# Mutations in a nanobody directed at a DUF721 domain-containing protein

The target is a DUF721 domain-containing protein from Flavobacteriales.

Target sequence: MRSQEKSIGEILKLMTREYGMELKLLQAQAIDAWYSEVPPVFKEHISEVFMLERKLIVRLDDDVLRHELHYHRSTLVERINGHLDRPLVQEIILK

Starting nanobody, numbered sequentially rather than by an antibody scheme: DVQLVESGGGLVQPGGSLRLSCAASESIFSNSLMAWYRQGPGEQRELVAVISSGGTTVYADSVKGRFTISRDNAKNMVYLLMSNLRPEDTAVYYCNRLHGEPWGQGTQVTVSS

Predicted structure:
Amino acid sequence: MRSQEKSIGEILKLMTREYGMELKLLQAQAIDAWYSEVPPVFKEHISEVFMLERKLIVRLDDDVLRHELHYHRSTLVERINGHLDRPLVQEIILK
Amino acid sequence: DVQLVESGGGLVQPGGSLRLSCAASESIFSNSLMAWYRQGPGEQRELVAVISSGGTTVYADSVKGRFTISRDNAKNMVYLLMSNLRPEDTAVYYCNRLHGEPWGQGTQVTVSS
């Protein structure tokens, strides 16, 4: 089935697409993990959650809540990454 | 002992639907990101969709909104529901774990009027 003469370029193209799709999947998992780890009371104050590469961006409309989450960021990173097929999130950025 | 068996392909008119099935050995399936790929005539194999063991999915832009990947972990099965099929979807479809080898024989999907 797979050609013995398949070029290095063809192999690299498929691998690149696989890693790109894997990244998108891990990013989706990270967003789901964020919502599973954050108490429901915070939901009303979160206006945006998205991934930019390996950064989880969270926009909040409450300064007290944003300040409180700031001190728990490294613990949340570890807990979020624990839900993923492999670790992705390097930092959480609260805006 | 490594087996990937794709089925469910066929000839279908544009706008039609097909459901592909993939039976995988437990050694391939367990705790794996499972994927569907396709290879059209004279084309390189391309990744179509990926699903995690927990059910998280991601799709290539060309099929998003038309194809649905799913899995049954109890039966070691992966599925691809293809809707609103177009002639450019004509290809041999393969399943595998992401980054996996070797490949099964695939199942042919032909979309033609």
């Amino acid at each position: 089935m797979r050609s013995q003469e398949k070029s290095i370029g063809e192999i690299l193209k498929l691998m690149t697409r696989e890693y790109g799709m894997e990244l998108k999947l891990l990013q989706a998992q990270a967003i789901d993990a964020w919502y599973s780890e954050v108490p429901p009371v915070f939901k009303e104050h979160i206006s945006e959650v998205f991934m930019l590469e390996r950064k989880l961006i969270v926009r909040l409309d409450d300064d007290v809540l944003r300040h409180e989450l700031h001190y728990h960021r490294s613990t949340l990173v570890e807990r979020i990454n624990g839900h993923l097929d492999r670790p992705l999130v390097q930092e959480i950025i609260l805006k | 002992d490594v087996q990937l068996v794709e089925s469910g392909g066929g000839l279908v008119q544009p706008g039609g639907s097909l459901r592909l099935s993939c039976a995988a050995s437990e050694s391939i399936f367990s705790n794996s990101l499972m994927a569907w790929y396709r290879q059209g005539p004279g084309e390189q194999r391309e990744l179509v969709a990926v699903i995690s063991s927990g059910g998280t999915t991601v799709y290539a832009d060309s099929v998003k909104g038309r194809f649905t990947i799913s899995r049954d972990n109890a039966k070691n099965m992966v599925y691809l529901l293809m809707s609103n099929l177009r002639p450019e979807d004509t290809a041999v479809y393969y399943c595998n774990r992401l980054h996996g080898e070797p490949w099964g024989q695939g199942t042919q999907v032909t979309v033609s009027s």

All structures and binding outcomes here come from computation, not from experiment.

## 1. p.Glu101Trp

Binder Glu101, in CDR3, has no steady contact with the target. Replacing it with tryptophan gives a predicted loss, and the starting design remains the running best. The candidate cannot be placed reliably on the target, and the original contacts do not explain why.

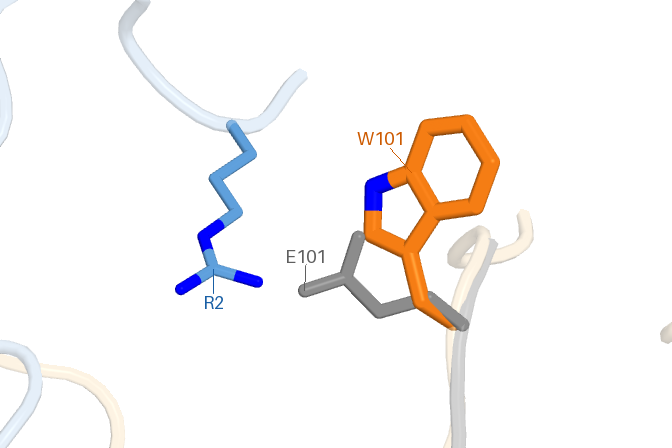
The p.Glu101Trp candidate is overlaid on the earlier pose, with the old side chain in gray, the new one in orange and target Arg2 in blue. These views use one predicted model apiece and draw its polar contacts as dashes; only those that persist from model to model count as bonds in the text.

## 2. p.Ser52Asp + p.Val58Leu

In CDR2, Ser52 grazes target Leu25, Gln29 and Asp85, while Val58 rests against target Met21, Lys24 and Leu25. The pair underperforms badly in silico. No dependable binding mode emerges. Repulsion from Asp85 or crowding by the larger leucine could be responsible, but the mutations are not separated.

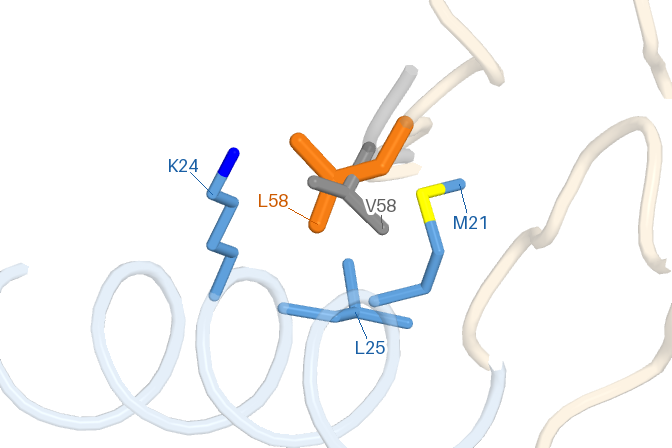
The p.Val58Leu site is shown with target Met21, Lys24 and Leu25.

## 3. p.Leu98Arg

Leu98 of CDR3 lies against Glu18 and Glu22 on a helical stretch of the target. With arginine, the modelled interaction gets much weaker, and the complex is uncertain. Since a positive charge might be expected to suit these glutamates, the result suggests that leucine's fit matters more than charge pairing.

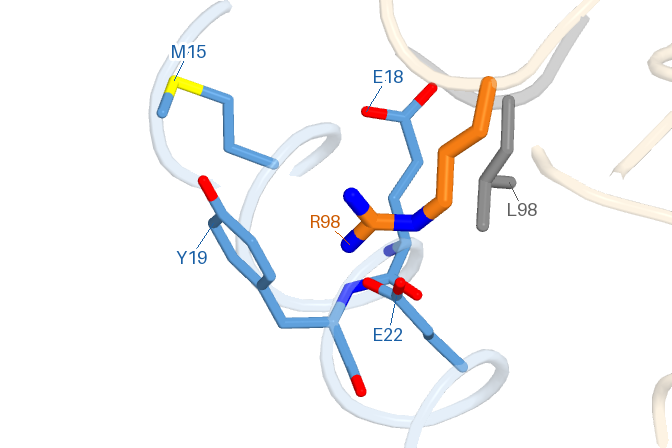
An overlay on the earlier pose shows p.Leu98Arg with target Met15, Glu18, Tyr19 and Glu22.

## 4. p.Val50Trp

Val50 of CDR2 makes a nonpolar contact with target Leu25. The predicted effect of tryptophan is strongly negative. Its contacts cannot be assigned with confidence, but the indole ring is probably too large for the space valine occupies.

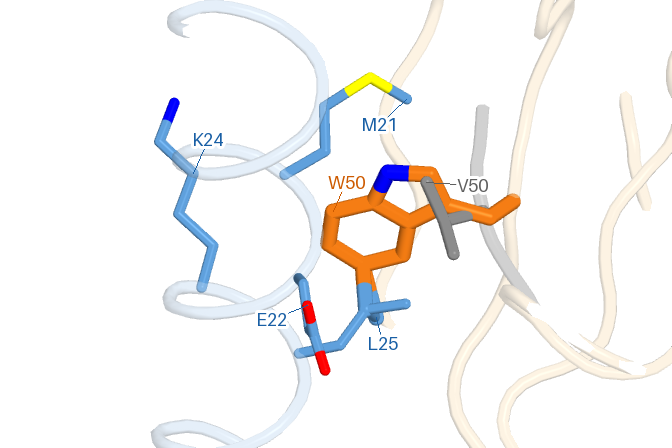
Target Met21, Glu22, Lys24 and Leu25 are drawn around p.Val50Trp.

## 5. p.Leu98Glu

This mutation puts an acid in place of the binder leucine that meets target Glu18 and Glu22. A large predicted loss follows, with no reliable docking. Like charges may repel, but arginine also fares poorly, so lost leucine packing is the simpler shared explanation.

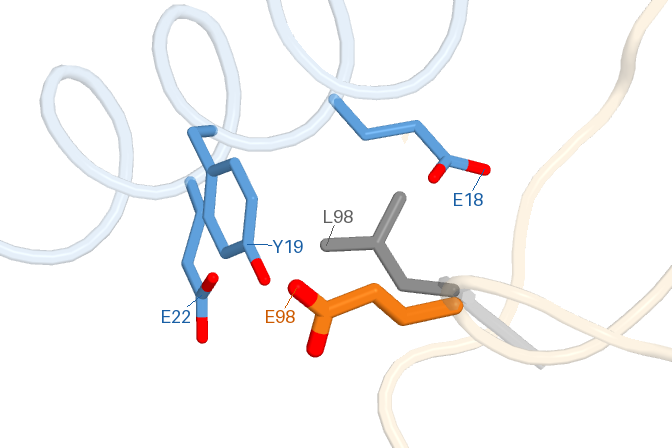
Laid onto the earlier pose, p.Leu98Glu appears with target Glu18, Tyr19 and Glu22.

## 6. p.Tyr59Phe + p.Leu98Asp

Tyr59 of CDR2 only brushes target Met21, whereas binder Leu98 sits against target Glu18 and Glu22. The candidate underperforms the running best by a wide margin in silico, and its orientation is unresolved. Harm from aspartate would match the earlier results at position 98, although a contribution from phenylalanine cannot be excluded.

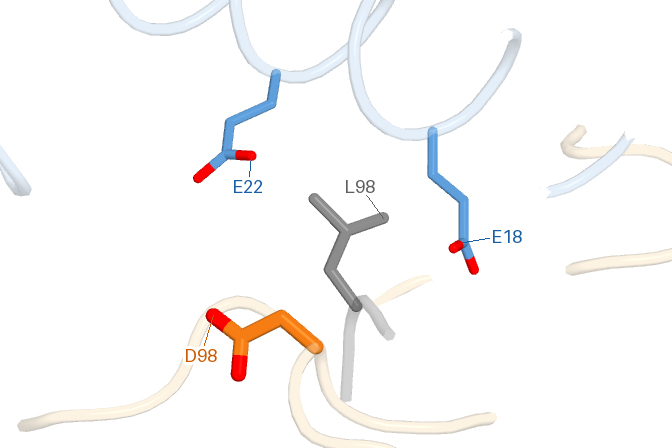
The p.Leu98Asp mutation is superimposed on the earlier pose beside target Glu18 and Glu22.

## 7. p.Leu98His

Histidine offers a flat, polar ring where binder Leu98 contacts target Glu18 and Glu22. The modelled interaction gets far weaker. No trustworthy structure results, and the ring presumably cannot reproduce the fit of a branched aliphatic side chain.

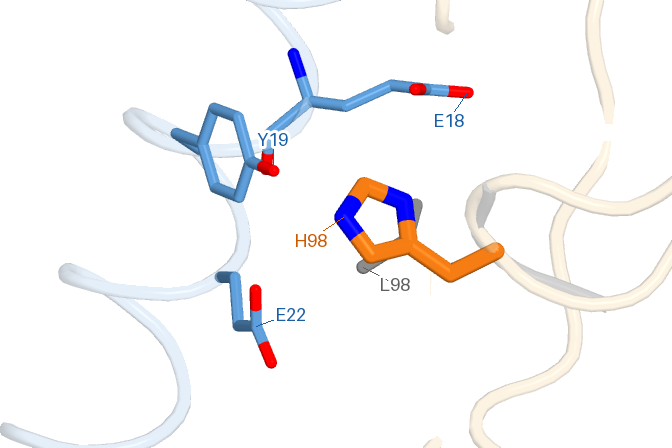
Target Glu18, Tyr19 and Glu22 accompany p.Leu98His, overlaid on the earlier pose.

## 8. p.Leu98Lys

Lysine brings a flexible, positively charged chain to the site where binder Leu98 touches target Glu18 and Glu22. The predicted loss is large, so the starting design is still the running best. The binding mode is again uncertain. Leucine may be covering the glutamates' methylene groups, a role for which charged side chains are poorly suited.

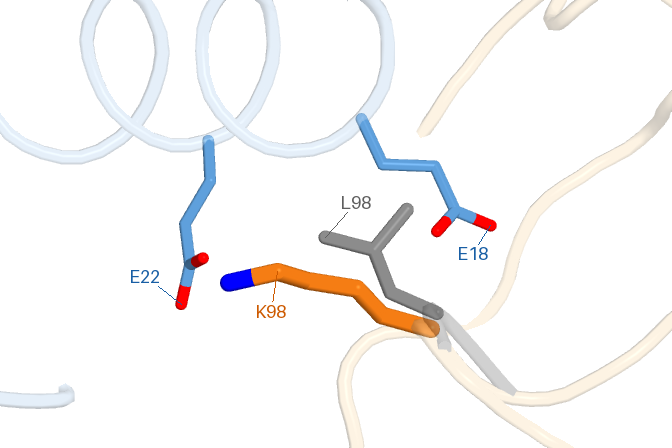
The earlier pose frames an overlay of p.Leu98Lys with target Glu18 and Glu22.

## 9. p.Thr56Asn

Thr56 of CDR2 leans on target Leu25. Asparagine gives a predicted gain and is carried forward in the running best. Asn56 lies against target Ala28 and Gln29 and hydrogen-bonds to Asp32, while binder Ser52 settles onto Gln29. The longer amide side chain apparently reaches polar partners farther along the helix.

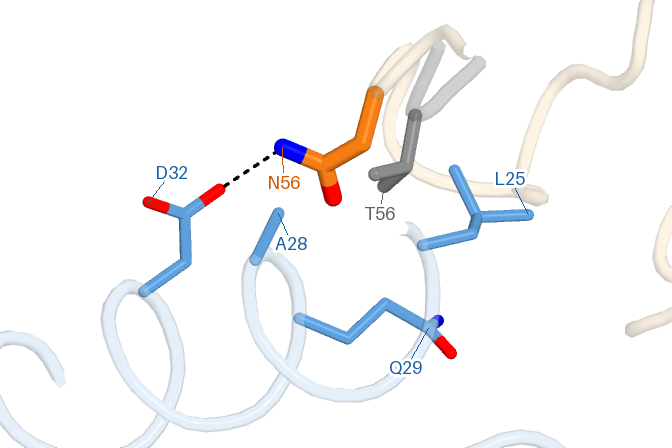
The p.Thr56Asn site is drawn with target Leu25, Ala28, Gln29 and Asp32.

## 10. p.Ser32Gly + p.His99Arg

Ser32 of CDR1 has marginal contact with target Asp85. His99 of CDR3 hydrogen-bonds to target Glu18 and Glu22 and rests against Glu18 and Tyr19. This candidate outperforms the running best in silico, and both mutations are kept.

Gly32 remains peripheral, while Arg99 lies along Glu18 and forms a salt bridge with Glu22. Binder Val50 gains contact with target Met21, and framework Gln44 shifts from target Leu14 to Glu10. The salt bridge is a plausible source of the improvement, but neither mutation is tested alone.

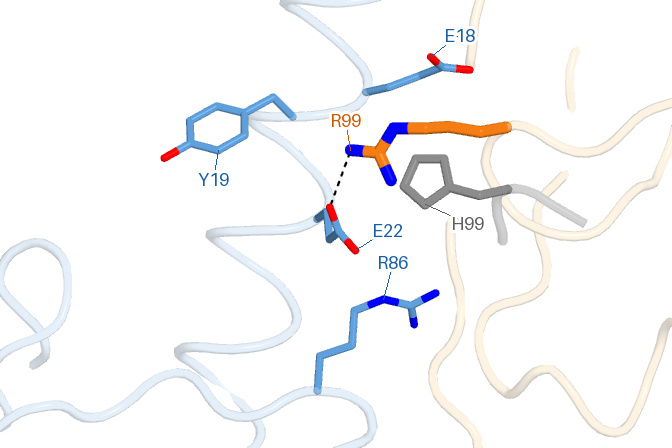
Target Glu18, Tyr19, Glu22 and Arg86 are shown with p.His99Arg.

## 11. p.Ser52Asn + p.Arg99Tyr

Binder Ser52 now contacts target Leu25 and Gln29, and binder Arg99 touches target Glu18 and pairs with Glu22. Together the mutations have a strongly negative predicted effect. The complex cannot be modelled confidently. Tyrosine gives up the charge needed for the salt bridge and asparagine may crowd the helix, so either could contribute.

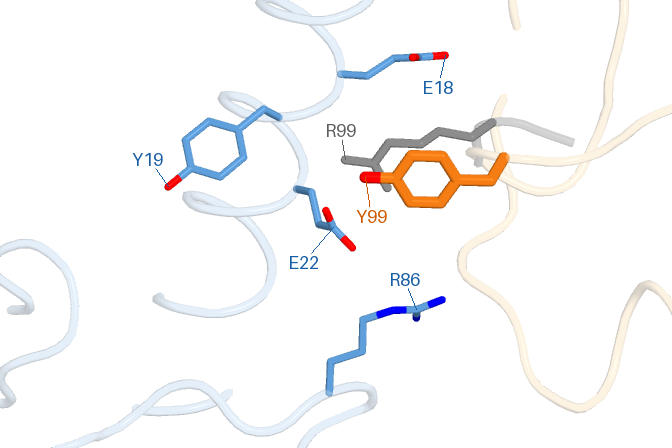
Superimposed on the earlier pose, p.Arg99Tyr is seen with target Glu18, Tyr19, Glu22 and Arg86.

## 12. p.Leu33Tyr

In the running best, Leu33 of CDR1 sits against target Glu22 and Asp85. Tyrosine leaves the modelled interaction essentially unchanged and is not adopted.

Tyr33 contacts target Leu25, Gln29 and Asp85, with a hydrogen bond to Gln29, and binder Gln44 and Glu46 pick up target Leu14. However, binder Ser53 loses its backbone and side-chain hydrogen bonds to Asp85, and binder Val50 leaves target Met21. These changes appear to cancel.

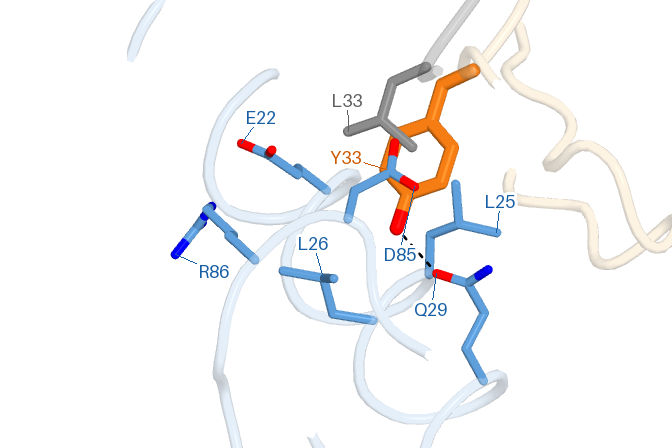
The view of p.Leu33Tyr includes target Glu22, Leu25, Gln29 and Asp85.

## 13. p.Tyr59Ile + p.Arg99Val

Binder Tyr59 skims target Met21, while binder Arg99 engages target Glu18 and Glu22. The result is a large predicted loss, without a credible bound arrangement. Valine has neither the reach nor the charge to pair with Glu22, though isoleucine at position 59 may also do harm.

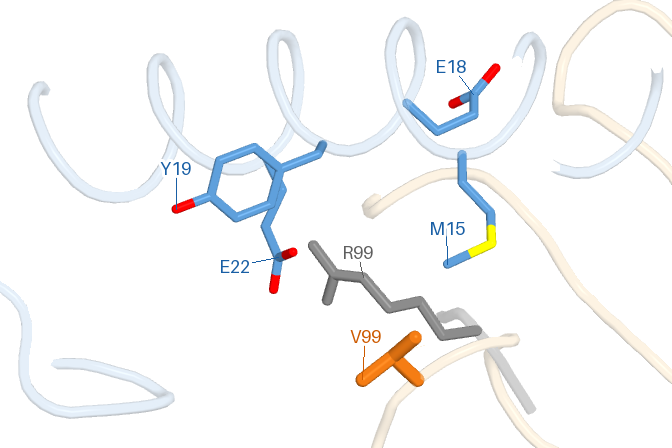
Target Met15, Glu18, Tyr19 and Glu22 are drawn with p.Arg99Val.

## 14. p.Gly32Val + p.Leu98Tyr

Binder Gly32 hardly reaches target Asp85, and binder Leu98 still lies against target Glu18 and Glu22. In silico, the candidate underperforms severely.

Val32 stays at the fringe of Asp85. Tyr98 keeps contact with the glutamates and adds a hydrogen bond to the Glu18 backbone, but binder Leu33, Gln44 and Val50 lose target Glu22, Glu10 and Met21, respectively. Added bulk at either position may displace the binder, costing more than the new bond returns.

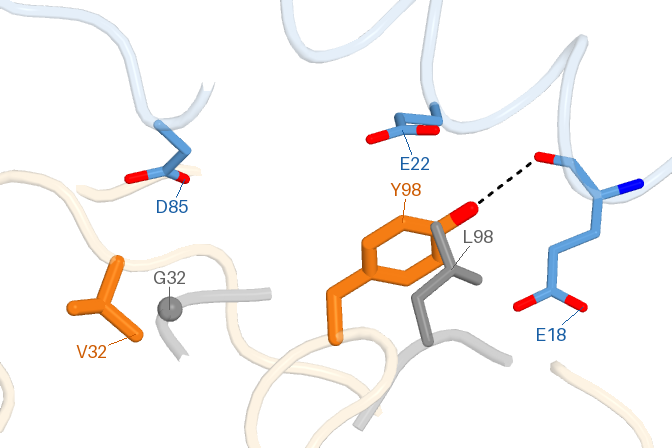
Both p.Gly32Val and p.Leu98Tyr are shown, with target Glu18, Glu22 and Asp85.

## 15. p.Ser52Asn

Binder Ser52, adjoining target Leu25 and Gln29, is now mutated alone. The modelled interaction gets much weaker, and no convincing complex is obtained. This mutation could therefore account for candidate 11, leaving the effect of Tyr99 unknown. A site with room only for a small side chain would fit this result and the aspartate in candidate 2.

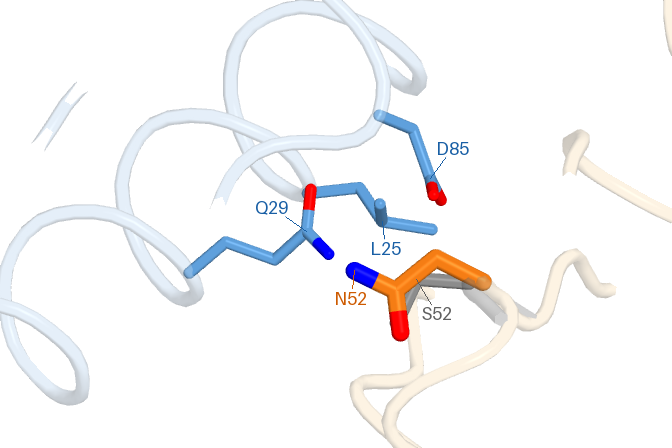
An overlay of p.Ser52Asn on the earlier pose includes target Leu25, Gln29 and Asp85.

## 16. p.Leu33Ile

Binder Leu33, which touches target Glu22 and Asp85, is exchanged for its β-branched isomer. The predicted effect is positive, and the candidate becomes the running best. Ile33 retains Asp85 and trades Glu22 for target Leu25. It probably benefits from reaching this nonpolar partner while, unlike tyrosine, preserving the hydrogen bonds of binder Ser53.

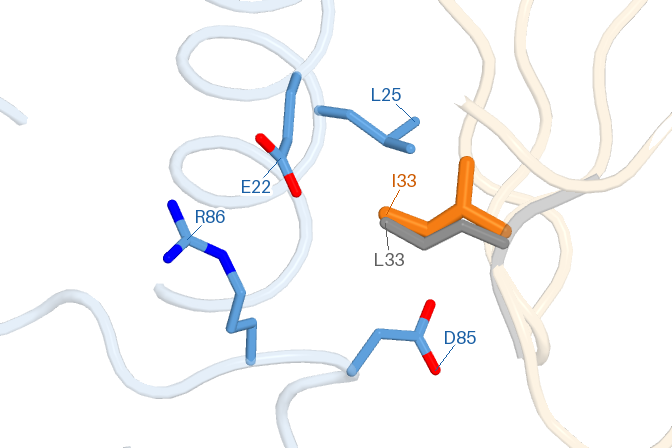
The p.Leu33Ile site appears with target Glu22, Leu25, Asp85 and Arg86.

## Final design and target preferences

The overall best design carries p.Ser32Gly + p.Leu33Ile + p.Thr56Asn + p.His99Arg. It far outperforms the starting nanobody in silico, and its interface is predicted with confidence.

Final sequence: DVQLVESGGGLVQPGGSLRLSCAASESIFSNGIMAWYRQGPGEQRELVAVISSGGNTVYADSVKGRFTISRDNAKNMVYLLMSNLRPEDTAVYYCNRLRGEPWGQGTQVTVSS

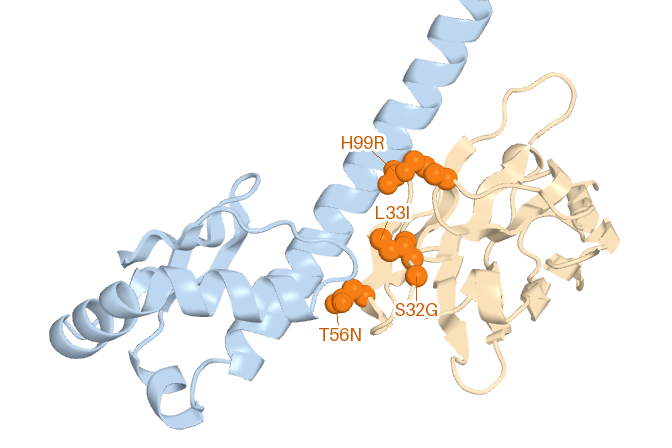
The whole final complex shows the target in pale blue, the binder in pale orange and the mutated side chains as orange spheres.

The predictions favor moderately sized aliphatic side chains over target Met21 and Leu25, supplied by binder Ile33, Leu47, Val50 and Val58. They also favor leucine at binder position 98, despite its acidic neighbors, and a small serine at position 52.

Around this core, they favor matched polar partners. Binder Tyr37, Ser53 and Asn56 hydrogen-bond to target Glu18, Asp85 and Asp32, respectively. Binder Glu46 forms a salt bridge with target Arg17. Binder Arg99, adopted together with Gly32, pairs with target Glu22, although it lies near the like charge of target Arg86.

The models argue against charged or ring-bearing residues at binder position 98, tryptophan at 50 or 101, and enlargement at 52. Uncharged replacements for Arg99 are suspect but appear only in combination. A new hydrogen bond is expected to help most when the surrounding contacts survive.